Client: The target is the ribonuclease P protein component from Bacteria candidate phyla: MLQKRYRLPPRLFNYIYDKGKKFRNEYGMLIATSYSSDITPKFGFVVSKKIGDAPDRHRMTRLLRVIVHESIEEFDLKDNGYIYEYIAFRFCDDYHELKKSFQKLLKKSIEYEKSNTLDN

The starting antibody Fv is: VH: QVQLQQPGAELVKPGASVKMSCKASGYISNASFGTWVKQRPGQGLEWIGDIITNVGYTNYNEKFKSKATLTVDTSSSTAYMQLRSLTSEDSAVYYCARTPLNPTDDDTYFAYWGQGTSVTVSS VL: DIVLTQSPVSLAVSLGQRATISCRASESSYDEDDDWFYWYQQKPGQAPKLLIYRVSNLQSGIPARFSGSGSRTDFTLTIHPVEADDVATYYCQQEKGSSVTFGGGTKLEIK

Modelled complex:
């Protein structure tokens, strides 16, 4: 279960969408932006009504929260100062496939973050 | 421990503008929301909008988009709200509030409120 | 836009009894975290004071006789036992979709 301190507050979703770098594949889009070194990273999810009915959307959001919880540890993200928004393009309730798809986007965002840090 | 300082009162003429301040004293994470709230006498609370203090990004209640402008001066840790084209309907107390995102687990979600600025629009 | 409807508009409760204040949101959000729900107390001439954050968490310094519960669209503030110091107006508030909405308020009086 993703801890509350890693959950994106609603009022930050528009900021990330407007200002963040977008990384997409056929399953969804991860949007990332540097925000503040004073906070833990935040992850928010957009699983709209076009994805499925309410039970399916809740199930997918719970899977994404588990995947993010695992990804924070696996990729050592606890102090990166970034905030993230994930927008689902299609329904997926297969943990392995969703994790693989999400982490491909996360890896791209991490590579982008390192490249921008090294430029300075 | 954090205090938000607002001017106590503003007397203004119809059609004019007023800009009021909200200055934080003490420590606040720069990752916070500055919220502005209107309350007419005997009425409830209305959200005007907020500003993300470290980046200056604003979210407005649609009702107030043409009335209010929110800004922040990062060098002085002061948030501002400007109200334009004042009418008697704008006579109210205006509160600022801050909500830190998550500097710690104990006070992370504590909302700090200013004492309010009483705006009176009168000829 | 979210509308928060509080009920009742006012209530009178005897000292030591239970006061129950309801807040209903016009929209359920299965797509967003609905943990961003708050309760405030406001006494005449004072700024609002945070009582409960994220549905059910008691703010530091607030007596344990205040509690919050609910989920999705239905939320409740409970005061038990009611004391004289609780005479105030109570507001619910929700954050959703980069917007903030307050309920209309509930006045609590002592019977």
């Amino acid at each position: 279960m993703l801890q509350k301190r890693y959950r994106l507050p609603p009022r930050l979703f528009n900021y990330i969408y407007d200002k963040g770098k977008k990384f997409r594949n056929e399953y969804g889009m991860l949007i990332a932006t540097s925000y503040s070194s004073d906070i833990t990273p935040k992850f928010g999810f957009v699983v709209s009504k076009k994805i499925g009915d309410a039970p399916d959307r809740h199930r997918m959001t719970r899977l994404l929260r588990v995947i993010v919880h695992e990804s924070i540890e696996e990729f050592d993200l606890k102090d990166n100062g970034y905030i993230y928004e994930y927008i689902a393009f299609r329904f997926c309730d297969d943990y392995h496939e969703l994790k693989k798809s999400f982490q491909k986007l996360l890896k791209k965002s991490i590579e982008y973050e390192k490249s921008n840090t090294l430029d300075n | 421990q954090v205090q938000l300082q607002q001017p106590g009162a503003e007397l203004v003429k119809p059609g004019a503008s007023v800009k009021m301040s909200c200055k934080a004293s003490g420590y606040i994470s720069n990752a916070s929301f500055g919220t502005w709230v209107k309350q007419r006498p005997g009425q409830g609370l209305e959200w005007i909008g907020d500003i993300i203090t470290n980046v200056g990004y604003t979210n407005y209640n649609e009702k107030f988009k043409s009335k209010a402008t929110l800004t922040v001066d990062t060098s002085s840790s002061t948030a501002y709200m400007q109200l334009r084209s004042l009418t008697s309907e704008d006579s109210a107390v205006y509160y600022c509030a801050r909500t830190p995102l998550n500097p710690t687990d104990d006070d992370t979600y504590f909302a700090y409120w200013g004492q309010g600025t009483s705006v009176t629009v009168s000829s | 836009d979210i509308v928060l409807t509080q009920s009742p508009v006012s209530l009178a409760v005897s000292l030591g009894q239970r006061a129950t204040i309801s807040c209903r949101a016009s929209e359920s959000s299965y797509d967003e975290d609905d943990d961003w729900f708050y309760w405030y107390q406001q006494k005449p001439g004072q700024a609002p004071k945070l009582l409960i954050y994220r549905v059910s968490n008691l703010q530091s310094g607030i007596p344990a006789r205040f509690s919050g519960s609910g989920s999705r669209t239905d939320f409740t503030l409970t005061i038990h036992p009611v004391e004289a110091d609780d005479v105030a107006t109570y507001y619910c508030q929700q954050e959703k979709g980069s917007s903030v909405t307050f309920g209309g308020g509930t006045k609590l009086e002592i019977k």

Consultant: Every structure and outcome here reflects a computed view of the interface, not a laboratory measurement.

Client: Numbering sequentially along each chain, the first round is light Y30I. Light Tyr30 only grazes target Arg57 and His58. Does the variant bind more tightly or more loosely than the start?

Consultant: More tightly, by prediction, so it becomes the running best. The isoleucine brushes target Phe13 and Phe45, and light Arg54 no longer sits near the like-charged target Lys4. Less repulsion there may help, but such faint contacts explain little.

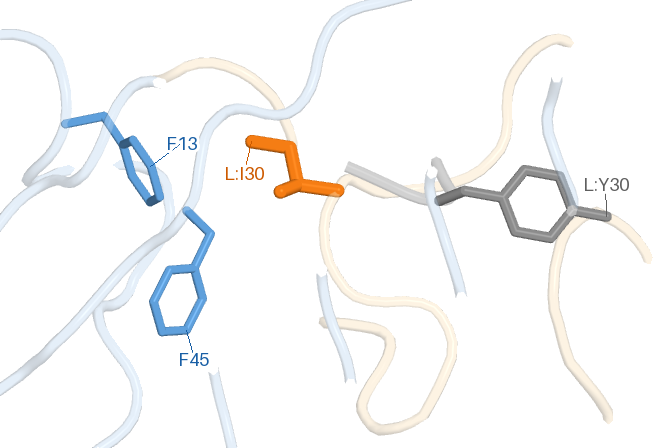
Light Y30I near target Phe13 and Phe45, with the old binder overlaid on the new pose, the old side chain gray, the new one orange and target residues blue. Here and below, any dashes link polar atoms that lie close in one sampled model; some don't hold up in repeat predictions, and the text doesn't count them.

Client: Heavy Tyr57 lies against target Asn14, Tyr15, Asp18 and Lys19, hydrogen bonding to Asp18. Does heavy Y57Q disrupt association?

Consultant: Yes, predicted association suffers, and the tyrosine stays. Glutamine keeps only the contact with target Tyr15, and light Ser98 loses part of its hold on target Asn14. The broad aromatic ring probably covers this helix in a way glutamine cannot.

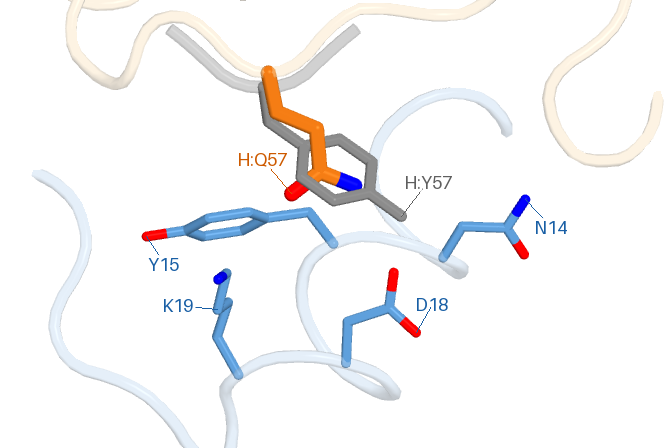
Heavy Y57Q with target Asn14, Tyr15, Asp18 and Lys19.

Client: Heavy Ser32 makes glancing contact with target Tyr35. Should heavy S32K be avoided?

Consultant: Not necessarily; it is predicted to be neutral, though it is not carried forward. The lysine hydrogen bonds to target Ser36, and light Glu32 pairs with target Arg62, but heavy Ala31 leaves target Tyr35. The gains and the loss may cancel.

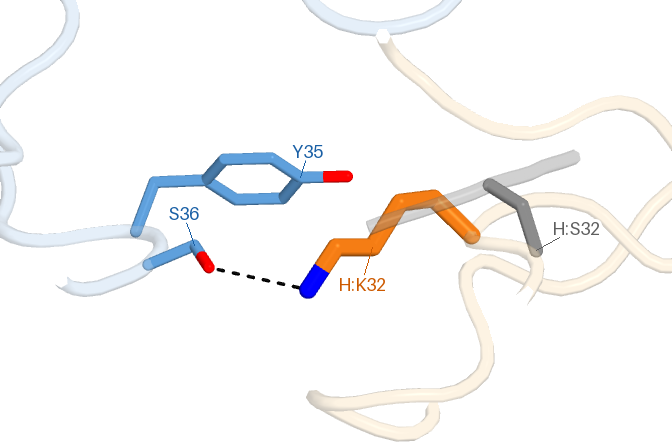
Heavy S32K with target Tyr35 and Ser36.

Client: Light Arg54 sits near the like-charged target Arg7, while light Glu95 touches target Pro10 and forms a salt bridge with target Arg11. Do light R54V and E95G together reduce the binder's hold?

Consultant: Yes, the modelled hold is reduced, and neither is kept. The valine meets target Lys4, while the glycine scarcely reaches target Pro10. Losing the salt bridge plausibly outweighs any relief from repulsion, although the two mutations cannot be separated.

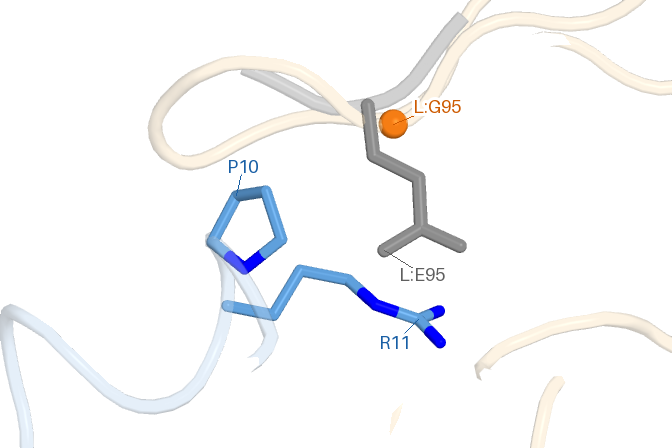
Light E95G with target Pro10 and Arg11.

Client: Heavy Asp105 has no lasting contact with the target. Tell me whether heavy D105N leaves binding better or worse than the running best.

Consultant: Neither; predicted binding is about equal, and the aspartate stays. Asparagine finds no partner either, so the charge seems to matter little in this design.

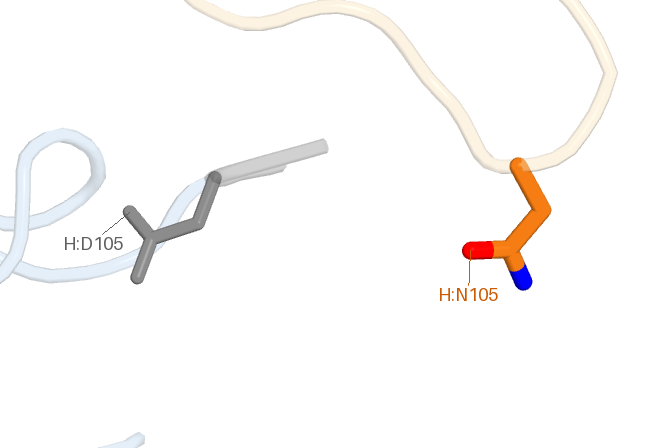
Heavy D105N, with the old binder overlaid on the new pose and no target residue near enough to draw.

Client: Light E95D shortens the side chain that meets target Pro10 and pairs with target Arg11. Is binding tighter or looser?

Consultant: Neither; it is expected to bind about as well, so the running best stands. Aspartate touches both residues and preserves the salt bridge. Alongside the glycine variant, this suggests that negative charge matters more here than length.

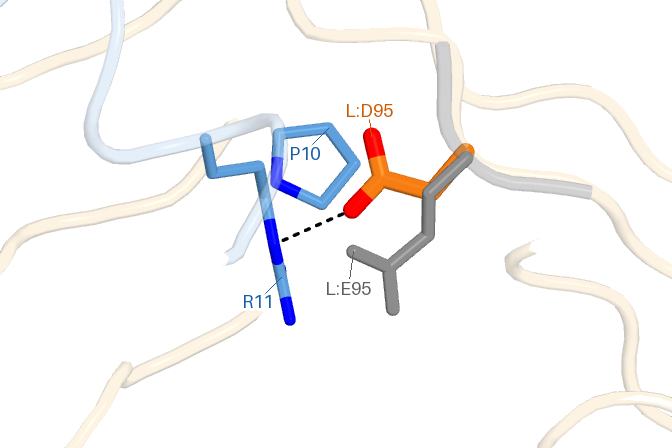
Light E95D with target Pro10 and Arg11.

Client: Heavy Asn59 hydrogen bonds to the backbone of target Arg11. Does heavy N59H disrupt association?

Consultant: Yes, computed association weakens, and the mutation is dropped. Histidine only skims target Arg11 and Asn14, without the backbone bond, and light Ser98 loses some contact with target Asn14. The bulkier ring probably cannot place a donor where the amide does.

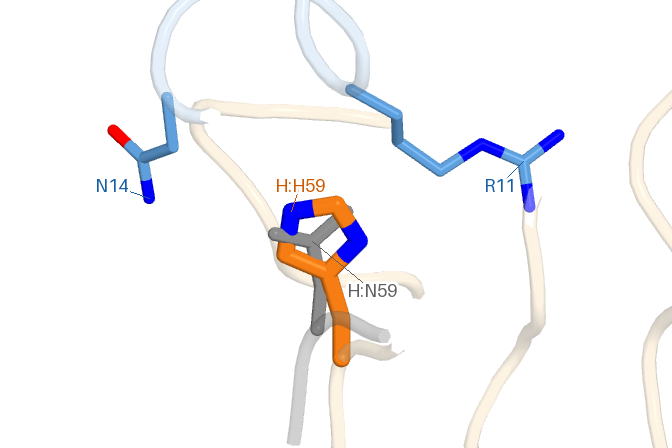
Heavy N59H with target Arg11 and Asn14.

Client: Heavy Y57D replaces the ring spanning target Asn14, Tyr15, Asp18 and Lys19. Should it be avoided?

Consultant: Yes, predicted binding drops sharply, so tyrosine remains. Like glutamine, aspartate retains only target Tyr15. It also brings negative charge toward target Asp18, which may explain the larger penalty.

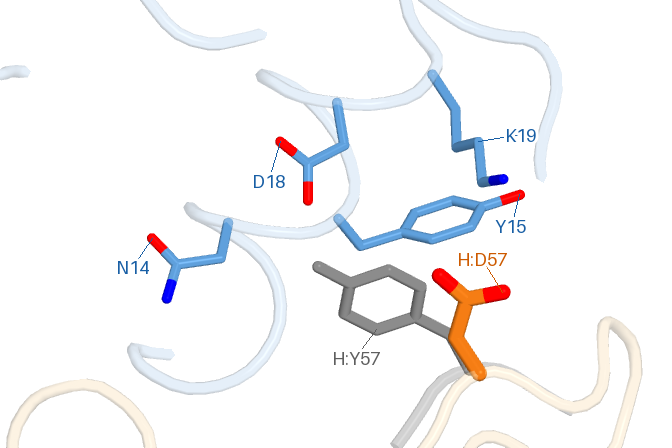
Heavy Y57D with target Asn14, Tyr15, Asp18 and Lys19.

Client: Light Asp34 forms a salt bridge with target Arg7. Light Ser98 hydrogen bonds to target Asn14 and to the backbone at target Pro10 and Asn14. Do light D34G and S98V loosen the hold?

Consultant: Yes, the predicted hold is far weaker, and both are discarded. Glycine loses the salt bridge, valine rests on target Asn14 without hydrogen bonds, and light Asp31 parts from target Arg65. Stripping away these polar links is the likely cause, though either mutation could dominate.

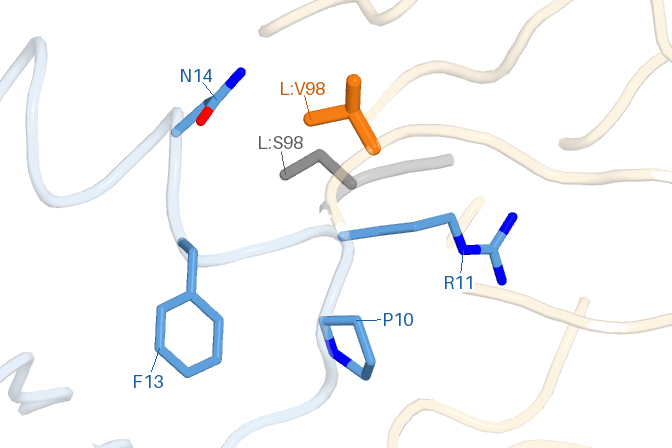
Light S98V with target Pro10, Arg11, Phe13 and Asn14.

Client: Heavy Pro103 just reaches target Arg5, and light Ser98 has those bonds to target Pro10 and Asn14. Tell me whether heavy P103K with light S98R leaves binding better or worse.

Consultant: Better, as modelled, and both enter the running best. The lysine lies along target Asp38 and Ile39. The arginine leans on target Phe13, hydrogen bonds to target Asn14 and forms a salt bridge with target Glu85. Long, positive side chains seem to suit these acidic spots on a largely basic target, but neither earns the credit alone.

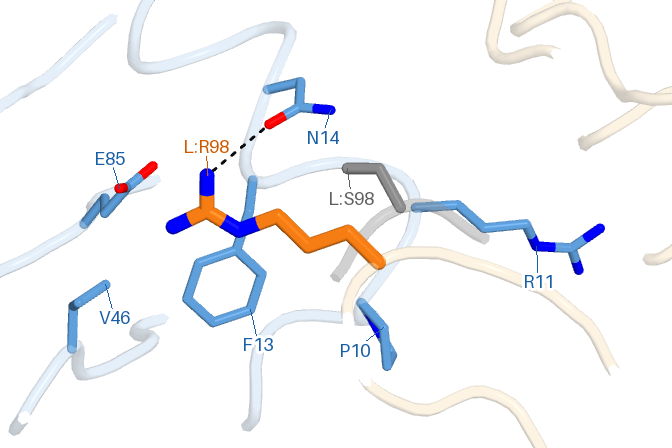
Light S98R with target residues including Phe13, Asn14 and Glu85.

Client: Neither heavy Tyr109 nor light Ser99 touches the target consistently. With heavy Y109N and light S99T, is binding tighter or looser?

Consultant: Tighter in the prediction, and both are carried forward. Heavy Asn109 hydrogen bonds to target Arg11, as heavy Thr99 now does too, while light Thr99 still has no steady partner. The smaller residue at heavy 109 may let polar groups close around that arginine, although an indirect effect of the light mutation remains possible.

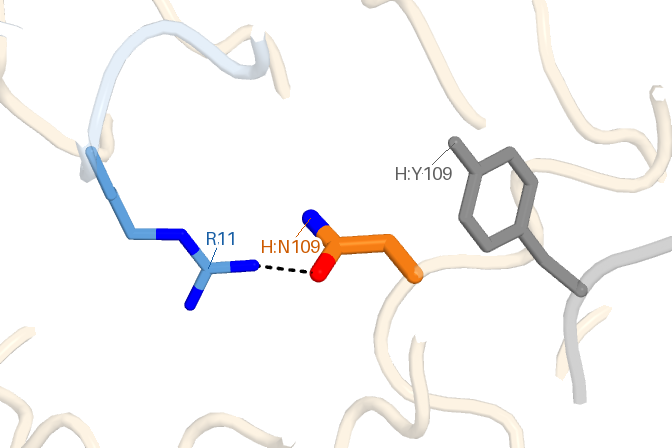
Heavy Y109N beside target Arg11, with the old binder overlaid on the new pose.

Client: Heavy Val55 rests against target Tyr15, and light Arg98 engages target Phe13, Asn14 and Glu85. Do heavy V55L and light R98E disrupt association?

Consultant: Yes, predicted association is badly disrupted, and neither is kept. The leucine reaches target Tyr15 and Tyr35, but the glutamate merely touches target Asn14, and heavy Asn30 loses its bonds to target Ser36 and Asp38. Reversing the charge near target Glu85 is a plausible cause, though the larger leucine may contribute.

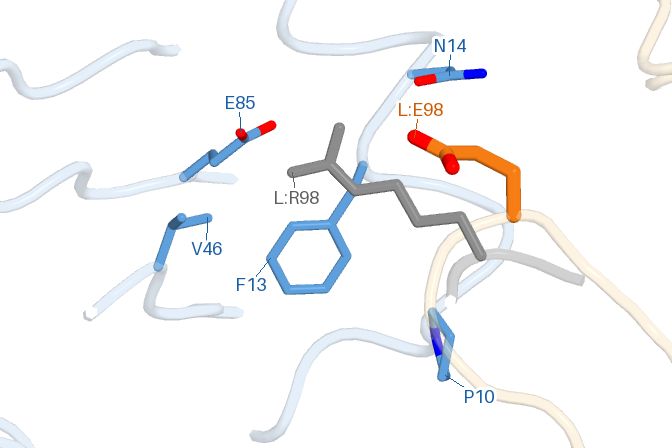
Light R98E with target residues including Phe13, Asn14 and Glu85.

Client: Heavy Asp50 sits against target Arg11 in a salt bridge. Should heavy D50A be avoided?

Consultant: Yes, computed binding drops, so the aspartate stays. Alanine hardly reaches that arginine and cannot balance its charge. A new salt bridge between heavy Asp107 and target Lys42 apparently fails to compensate.

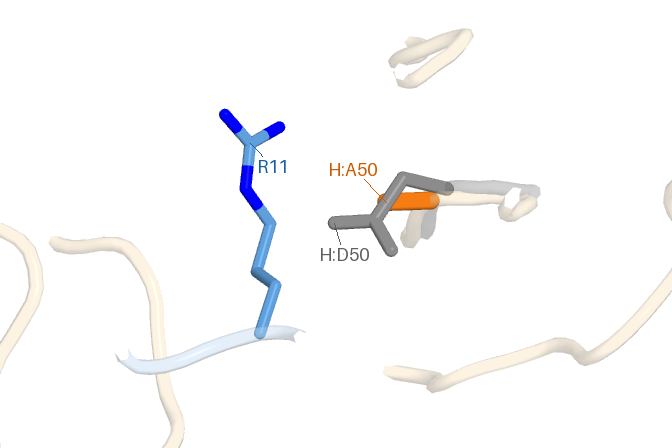
Heavy D50A with target Arg11.

Client: Light Ile30 now brushes target Val46 and Val47. Does light I30Y, restoring the starting residue, reduce the hold?

Consultant: No, the predicted hold becomes firmer, making this the running best. Tyrosine settles against target Ser48, light Asp31 meets target His58, and light Arg54 is no longer near target Arg7. Since the opposite swap is favored in the first round, the preference may depend on the intervening mutations; the contacts do not settle why.

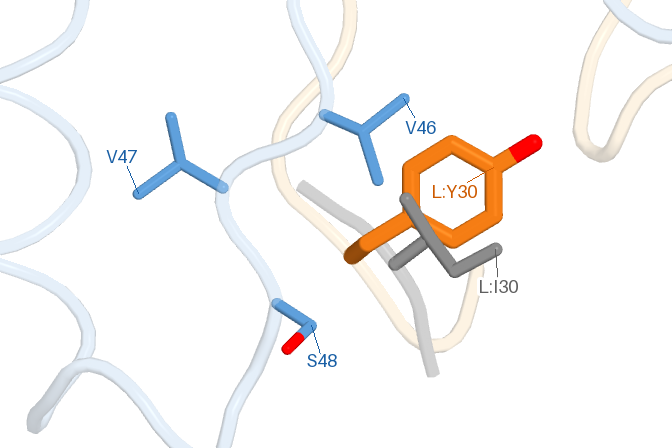
Light I30Y with target Val46, Val47 and Ser48.

Client: Heavy Asn54 lies against target Tyr35, hydrogen bonding to its side chain and backbone. Heavy Asp105 now touches target Lys4 and holds target Arg5 through a salt bridge and a backbone hydrogen bond. Tell me whether heavy N54D with D105E leaves binding better or worse.

Consultant: Far worse, by prediction, and neither is adopted. Heavy Asp54 only grazes target Tyr35, and heavy Glu105 has no stable contact. Aspartate lacks the amide's hydrogen bond donor, and glutamate may be too long for its site; either could account for the loss.

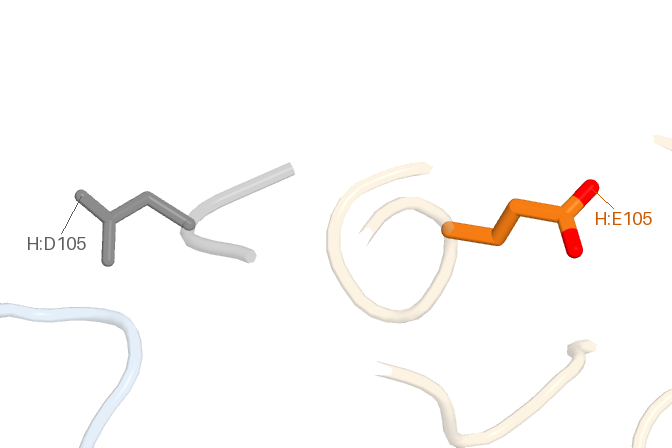
Heavy D105E, with the old binder overlaid on the new pose and no target residue near enough to draw.

Client: Which design is best overall?

Consultant: The one from the light I30Y round: VH: QVQLQQPGAELVKPGASVKMSCKASGYISNASFGTWVKQRPGQGLEWIGDIITNVGYTNYNEKFKSKATLTVDTSSSTAYMQLRSLTSEDSAVYYCARTPLNKTDDDTNFAYWGQGTSVTVSS VL: DIVLTQSPVSLAVSLGQRATISCRASESSYDEDDDWFYWYQQKPGQAPKLLIYRVSNLQSGIPARFSGSGSRTDFTLTIHPVEADDVATYYCQQEKGRTVTFGGGTKLEIK

It carries heavy P103K and Y109N with light S98R and S99T, while light position 30 is tyrosine again. It is predicted to bind far better than the start, and its interface is modelled with confidence.

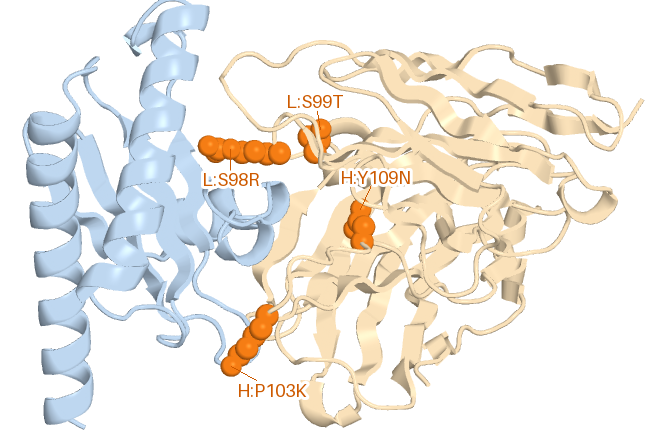
The final complex, with the target pale blue, the binder pale orange and side chains that differ from the start as orange spheres.

Client: What does this target want from a binder?

Consultant: The predictions favor an acidic, polar pocket around target Arg11: aspartate at heavy 50, glutamate or aspartate at light 95, and hydrogen bonds from heavy Thr35, Asn59, Thr99 and Asn109. They also favor an aromatic heavy Tyr57 across the helix bearing target Tyr15 and Asp18. Heavy Phe33, heavy Ile52 and light Trp36 supply nonpolar contacts, though no round tests them.

With less certainty, because the mutations come in pairs, they favor long, positive side chains at light 98, facing target Glu85, and at heavy 103, which reaches target Asp79 in the final design. The same caution applies to keeping an amide at heavy 54 and a short acid at heavy 105.

They argue against removing the acids around target Arg11, putting small polar residues at heavy 57 or histidine at heavy 59, and probably against valine or glutamate at light 98. Each charge appears to do best when it complements its local patch, even where the target as a whole is basic.